Q: How can a small helical protein grip a site made mostly of loops, where charged side chains lie among glycines, prolines and a few greasy groups? The target is a Burkholderia NUDIX hydrolase, and the design is a 76-residue minibinder.

Target sequence: MCPRLNSAGITERATTICRSQESVLLVARTASRWTLPGGIIKSDESPAEAASRELEEETGLIGLKLTYAFQFIGPSKLHYIFVTDVPTQSDLRPGKEISLCQWFRYVDVQSLPTGTPTPKIVDRLYNHSCANATDSLAIGV

Starting binder: SMSLFERFRDYMMRNLGMSEEEAARLARELIEAMSEEEKAALAYFLQGDDDDPNSEDDRISAQAQVNYLKEKKAQQ

The two are predicted to dock like this:
Amino acid sequence: MCPRLNSAGITERATTICRSQESVLLVARTASRWTLPGGIIKSDESPAEAASRELEEETGLIGLKLTYAFQFIGPSKLHYIFVTDVPTQSDLRPGKEISLCQWFRYVDVQSLPTGTPTPKIVDRLYNHSCANATDSLAIGV
Amino acid sequence: SMSLFERFRDYMMRNLGMSEEEAARLARELIEAMSEEEKAALAYFLQGDDDDPNSEDDRISAQAQVNYLKEKKAQQ
């Protein structure tokens, strides 16, 4: 696999916030902390393509429209954040290295054993969802 | 709390499968060459977005960072 790297050798990741009502979808590997679905963007794919591919691989979700929301700079990774609304009753099938997929209310994410950026990313979406149109255009519509 | 050396050594062991001896030698070599600003950047990086071992993506990210640091040292 040929990853996308920035000038400091930090990998770029496509990460998706899946929403259903007041909940977001988190995934976990066996014996691991909860995280958002996603993974490294390959050099031969766009961030949106990587987001869709990783979502299918990790959760089995397909055919969803993913909308780019913002970039998040974590300690060791650069995240391109996508958002999608998932119909109720959608089947989840953990795949790749993921053993669990679970819906959590977004307000509860802060109290979960997660990777460092996960609660910050979720908080940024929900606390900035009413950002004016100029801010939305600046994120790369 | 763990030193920067111990954190970087453990990071390489966990994500690259290095032996403790190999990871300790490389961590010492790279950190010894760093400025205080570079050490702070490494400490921040080691807080990590994902500290779970044995992920293919985590391995790729760890190798990319180690390669970057080796290249930066070689340019001194």

A: Polar groups give up water on entering an interface, so they need partners, while nonpolar groups need a close fit. Every structure and effect described here rests on computed predictions rather than measurements.

Q: In round one, is D49->I/S61->I predicted to hurt how the binder sticks?

A: Yes, it's predicted to hurt badly. The binder's loop residue D49 lies against target K77 and P117 and hydrogen-bonds to H79, while its S61, on helix 4, hydrogen-bonds to target T11. Isoleucine side chains can make neither bond, which may matter, but the variant has no reliable placement to inspect. The starting design stays.

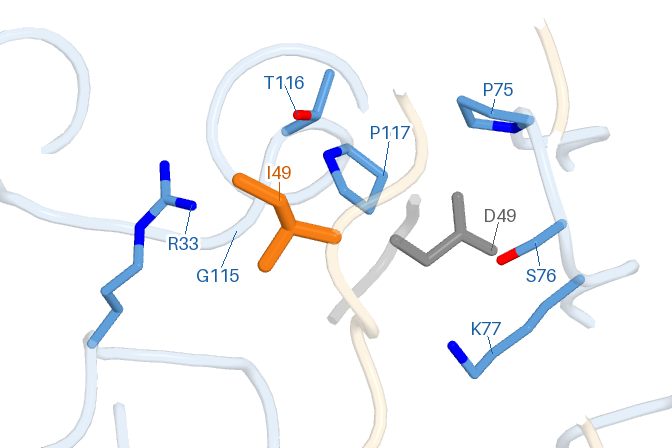
D49->I, overlaid on the earlier pose near target S76, K77 and P117, with the old side chain gray, the new one orange and target residues blue. These views use one predicted model apiece and draw its polar contacts as dashes; the description keeps to bonds found in a majority of the models.

Q: Is predicted binding better after E38->D/S61->A, or not?

A: Better, yes, in the prediction, and both swaps carry forward. Binder position 38, on helix 3, has no stable target contact either way. Binder A61 trades the hydrogen bond to target T11 for packing, plausibly suiting threonine's methyl group. Elsewhere, binder F45 reaches target I10, and binder D52 and D58 gain salt bridges to target R29 and K77, respectively. Neither swap can claim the gain alone.

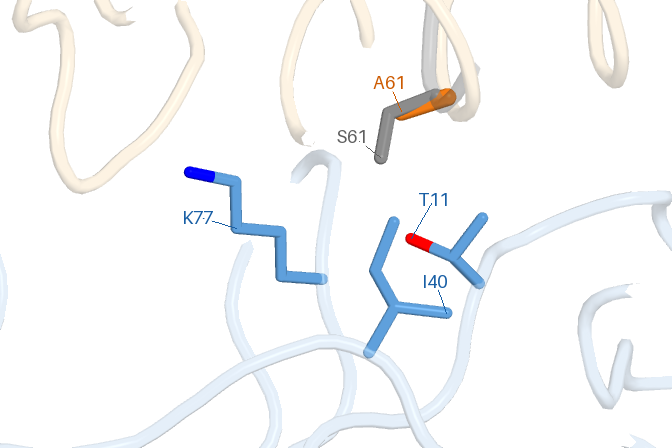
S61->A beside target T11, I40 and K77.

Q: Quick question: should E56->L/A61->V make it bind better?

A: No, it's expected to bind far worse than the best design so far. On helix 4, binder E56 only grazes target E97, and leucine finds no lasting partner. Binder V61 touches target K77 as well as T11, but the binder loses its F45 contact with target I10 and its salt bridges from D52 to target R29 and D57 to target R13. Branched valine may nudge the helix out of place.

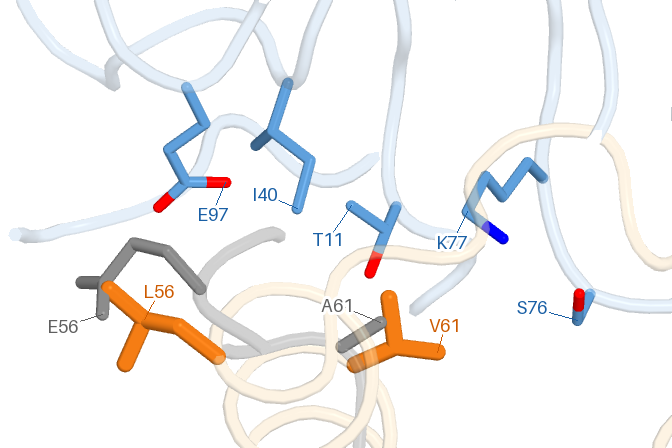
E56->L/A61->V with target T11, K77 and E97.

Q: Would F45->A/D52->K hurt the modelled binding?

A: Yes, a large loss is predicted. Binder F45, on helix 3, rests on target I10 and S76. The binder's loop residue D52 pairs with target R29 and hydrogen-bonds to S32. The variant cannot be placed with confidence. Removing the ring and putting a positive charge near arginine are both plausible causes.

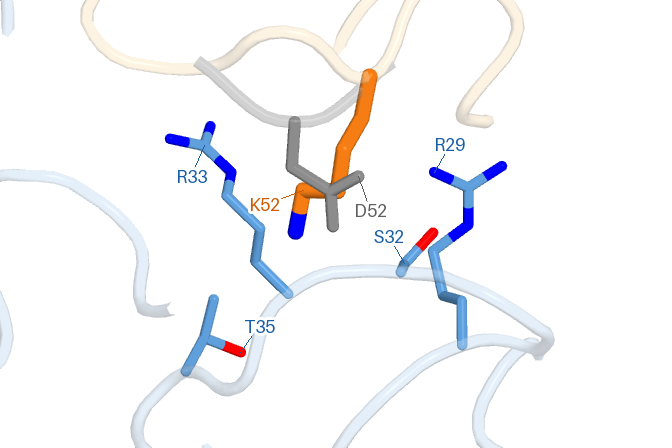
D52->K near target R29, S32 and R33.

Q: Is binding expected to be better after Q65->Y, or not?

A: It's predicted to be better, making this the best design so far. On helix 4, binder Q65 only brushes target A8, G9 and I10, whereas tyrosine settles against G9. Glycine leaves its backbone exposed, probably offering a good seat for a flat ring. Target R13 also switches partners from binder D57 to D58. The gain comes despite binder E56 nearing the like-charged target E97 and binder P53 losing a backbone hydrogen bond to target R29.

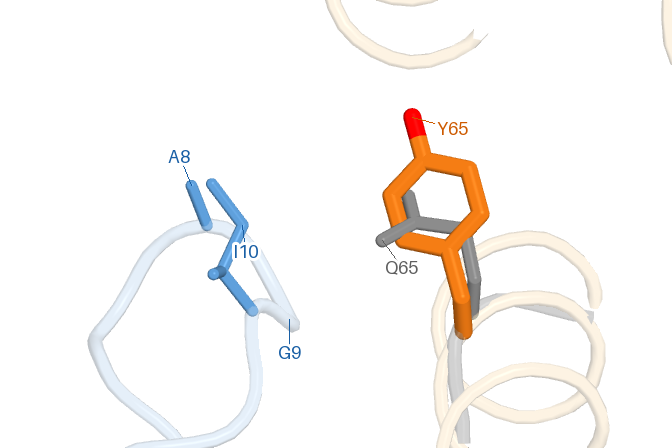
Q65->Y beside target A8, G9 and I10.

Q: Does D57->L/A61->M improve predicted binding?

A: No, predicted binding falls sharply. Binder D57, on helix 4, lies against target I40, hydrogen-bonds to its backbone and forms a salt bridge with target K96. Leucine can supply neither polar interaction, and methionine may be too long for binder A61's place against target T11. With no dependable pose for the variant, both explanations are inferences.

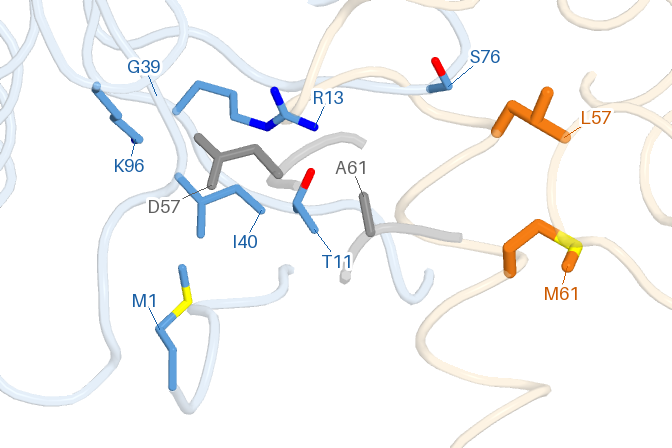
D57->L/A61->M, overlaid on the earlier pose, with target T11, I40 and K96.

Q: Would N15->F/S55->D be expected to weaken the grip?

A: No, it's predicted to help, actually, and both swaps are kept. Binder position 15, on helix 1, makes no consistent target contact before or after. In the binder's loop, S55 already touches target R29, and aspartate adds a salt bridge to it. Binder D52 lets go of that arginine, while binder D49 gains contact with target P117. The new charge pair is a plausible explanation, but this round doesn't separate the swaps.

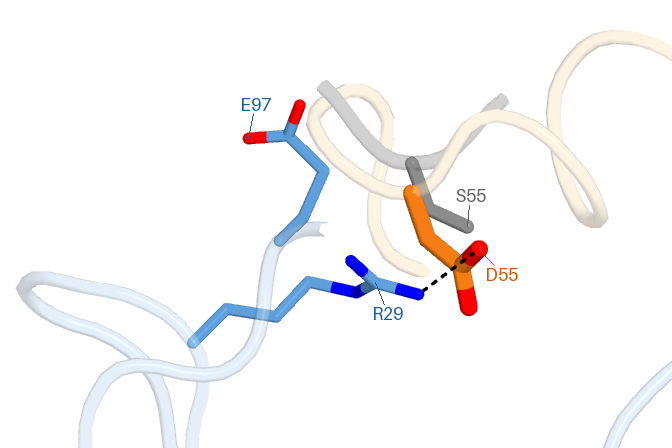
S55->D with target R29 and E97.

Q: Is modelled binding better after D50->H/D55->E, or not?

A: Not better. It's predicted to be far worse. The binder's loop residue D50 sits against target G115 and P117, while histidine merely skims S76, G115 and T116. Binder Q47 also loses target P75. Since binder E55 keeps the salt bridge to target R29, suspicion leans toward the histidine, though either swap could contribute.

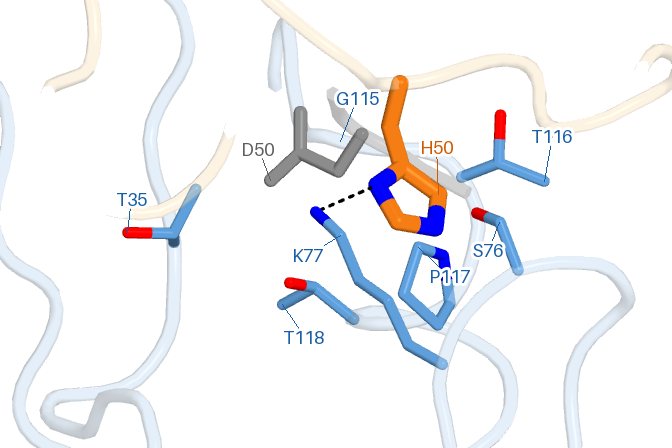
D50->H near target S76, G115, T116 and P117.

Q: Quick question: should D58->E/Y65->N tighten binding?

A: No, computed binding is much worse. On helix 4, binder D58 bridges to both target R13 and K77. The longer glutamate keeps K77 and touches target I40, but drops R13. Binder N65 meets target L5 and N6 in place of the ring's contact with G9, and the binder's loop loses hydrogen bonds to target S76. Keeping the charge apparently isn't enough when reach and ring packing both change.

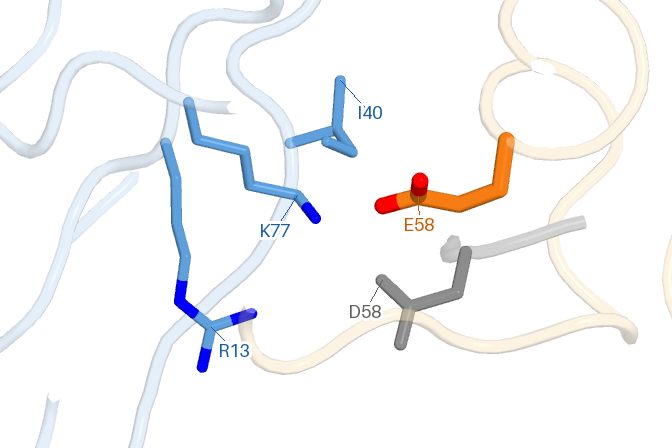
D58->E with target R13, I40 and K77.

Q: Is F45->W/Y68->N predicted to hurt?

A: Yes, the modelled binding is weaker. Tryptophan at binder position 45 touches target S76 just as phenylalanine does, gaining no partner. On helix 4, binder Y68 covers target A8 and G9, whereas asparagine hardly reaches G9. Losing that broad ring may be the cost, though it isn't tested alone.

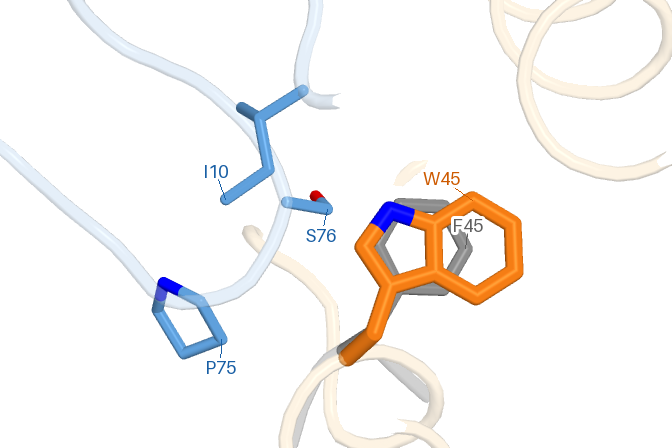
F45->W beside target I10, P75 and S76.

Q: Is the prediction better after D57->R/A61->Q, or not?

A: No, binding is predicted to be far worse. Binder D57 hydrogen-bonds to the backbone of target I40 but sits near the negative target E54, so reversing its charge might look attractive. Arginine, however, is much longer and cannot accept that bond, and glutamine may crowd the spot where binder A61 meets target T11. No trustworthy pose emerges to settle the matter.

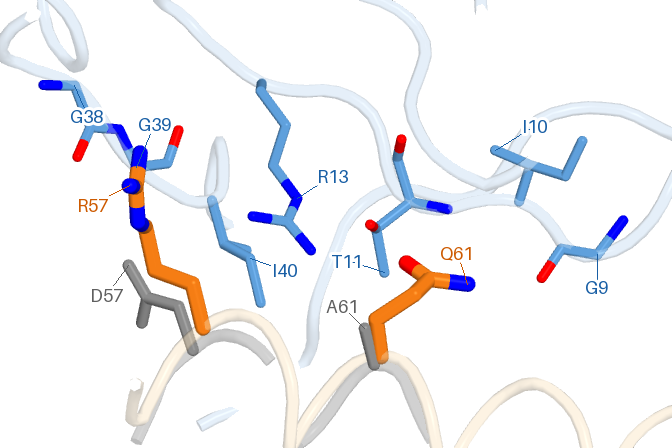
D57->R/A61->Q, overlaid on the earlier pose, with target T11, R13 and I40.

Q: Does D58->A make the binder stick better in the prediction?

A: No, it's expected to bind worse. Binder D58's salt bridges to target R13 and K77 vanish, and alanine holds nothing in their place. Binder D57 and D49 pick up those respective charges, but D49 loses contacts with target G74 and S76. This lone swap suggests that the other acids cannot fully cover for D58.

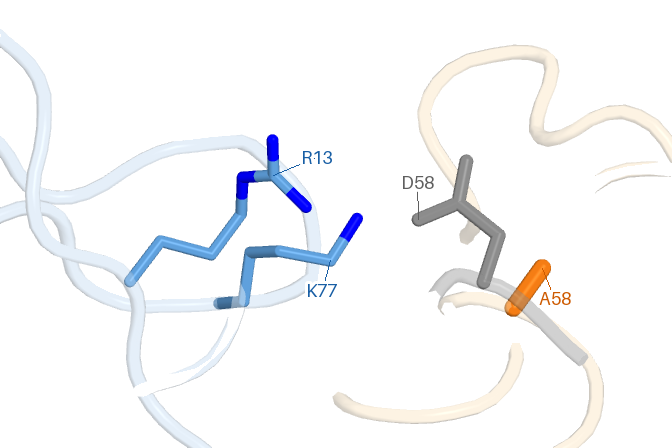
D58->A with target R13 and K77.

Q: Would D49->T/I60->Q hurt predicted binding?

A: Yes, it's predicted to hurt. In the best design so far, binder D49 nestles against target G74, P75, K77 and P117, hydrogen-bonding with S76 and K77. Threonine keeps none of this. Binder I60, on helix 4, fits against the nonpolar target M1, P3 and I40, while polar glutamine only grazes M1 and I40. Either loss could explain the decline.

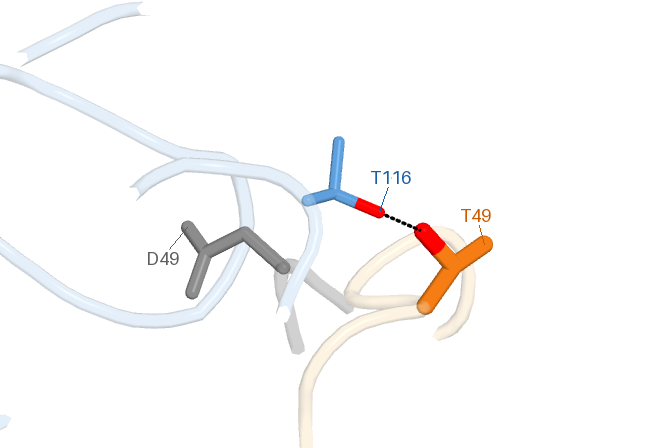
D49->T near target T116, with the old binder overlaid on the new pose.

Q: Is computed binding better after D49->I alone, or not?

A: Not better; it's predicted to be worse. Binder D49's network shrinks to a glancing touch on target S76. Binder D50 finds new hydrogen bonds to target R33 and T116, but binder Q47 and D51 lose their holds on target P75 and S76. This target loop seems to favor a compact hydrogen-bond acceptor over a greasy branch.

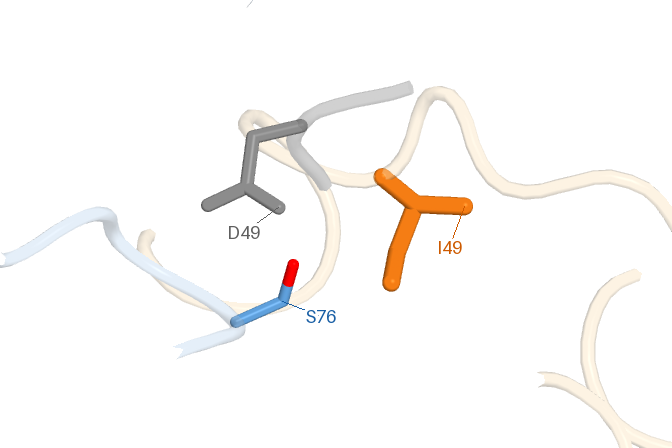
D49->I near target S76, with the old binder overlaid on the new pose.

Q: Quick question: should D49->A/D58->N improve binding?

A: No, predicted binding drops steeply. Binder A49 has no stable contact with the target loop that aspartate holds. Binder N58 resembles aspartate in shape but is neutral, leaving a hydrogen bond to target K77 in place of salt bridges to R13 and K77. Weakening both anchors together probably explains the size of the loss.

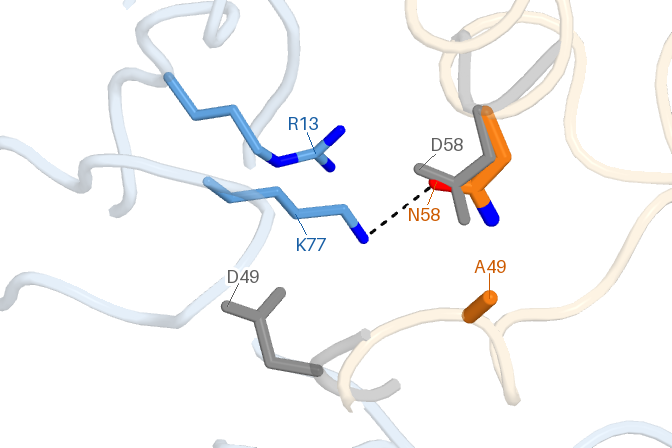
D49->A/D58->N with target R13 and K77, the old binder overlaid on the new pose.

Q: Would Q47->M/D55->E be expected to hurt?

A: Yes, weaker binding is predicted. Binder position 47, on helix 3, touches target P75 with either side chain. Binder E55 loses target R29, and the binder's loop contacts shift around target S76, G115 and P117. Glutamate keeps R29 when paired with D50->H, so its extra length alone doesn't explain this result.

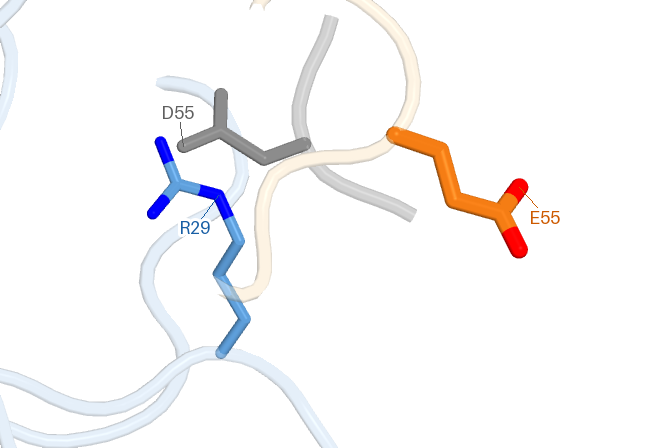
D55->E with target R29.

Q: Which design comes out best overall?

A: The one carrying N15->F/E38->D/S55->D/S61->A/Q65->Y. It is predicted to bind far better than the start, with a confidently modelled interface.

Final binder: SMSLFERFRDYMMRFLGMSEEEAARLARELIEAMSEEDKAALAYFLQGDDDDPNDEDDRIAAQAYVNYLKEKKAQQ

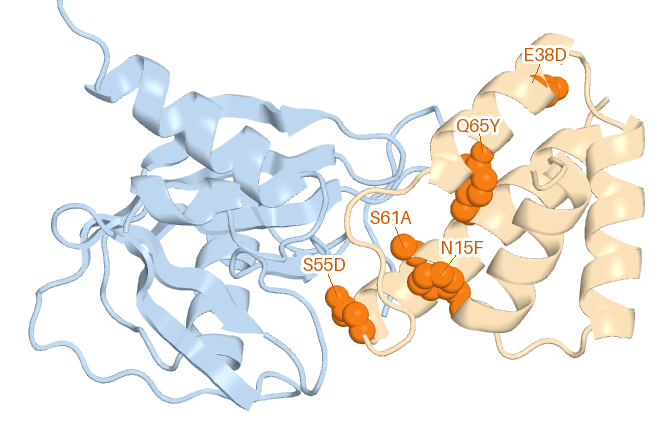
The whole final complex, with the target pale blue, the binder pale orange and side chains that differ from the start as orange spheres.

Q: So what does this target want from a binder?

A: The predictions favor short acids in particular places. Single swaps support binder D49 against the target loop from G74 to K77, and binder D58 between target R13 and K77. Paired swaps suggest keeping binder D50 by target G115 and P117, binder D55 by target R29, and binder D57 at target I40's backbone.

They also favor flat rings over target A8 and G9, with clearer evidence for binder Y65 than Y68. Binder I60 supplies a nonpolar branch for target M1, P3 and I40, while binder Y44, F45 and Q47 cover target P75 and S76. Binder position 61 seems best kept small against target T11, although every larger replacement comes with another swap. Binder F15 and D38 have no demonstrated role.

The predictions argue against neutralizing, reversing or lengthening the interface acids, crowding target T11, and trading the packing rings or isoleucine for smaller or more polar side chains.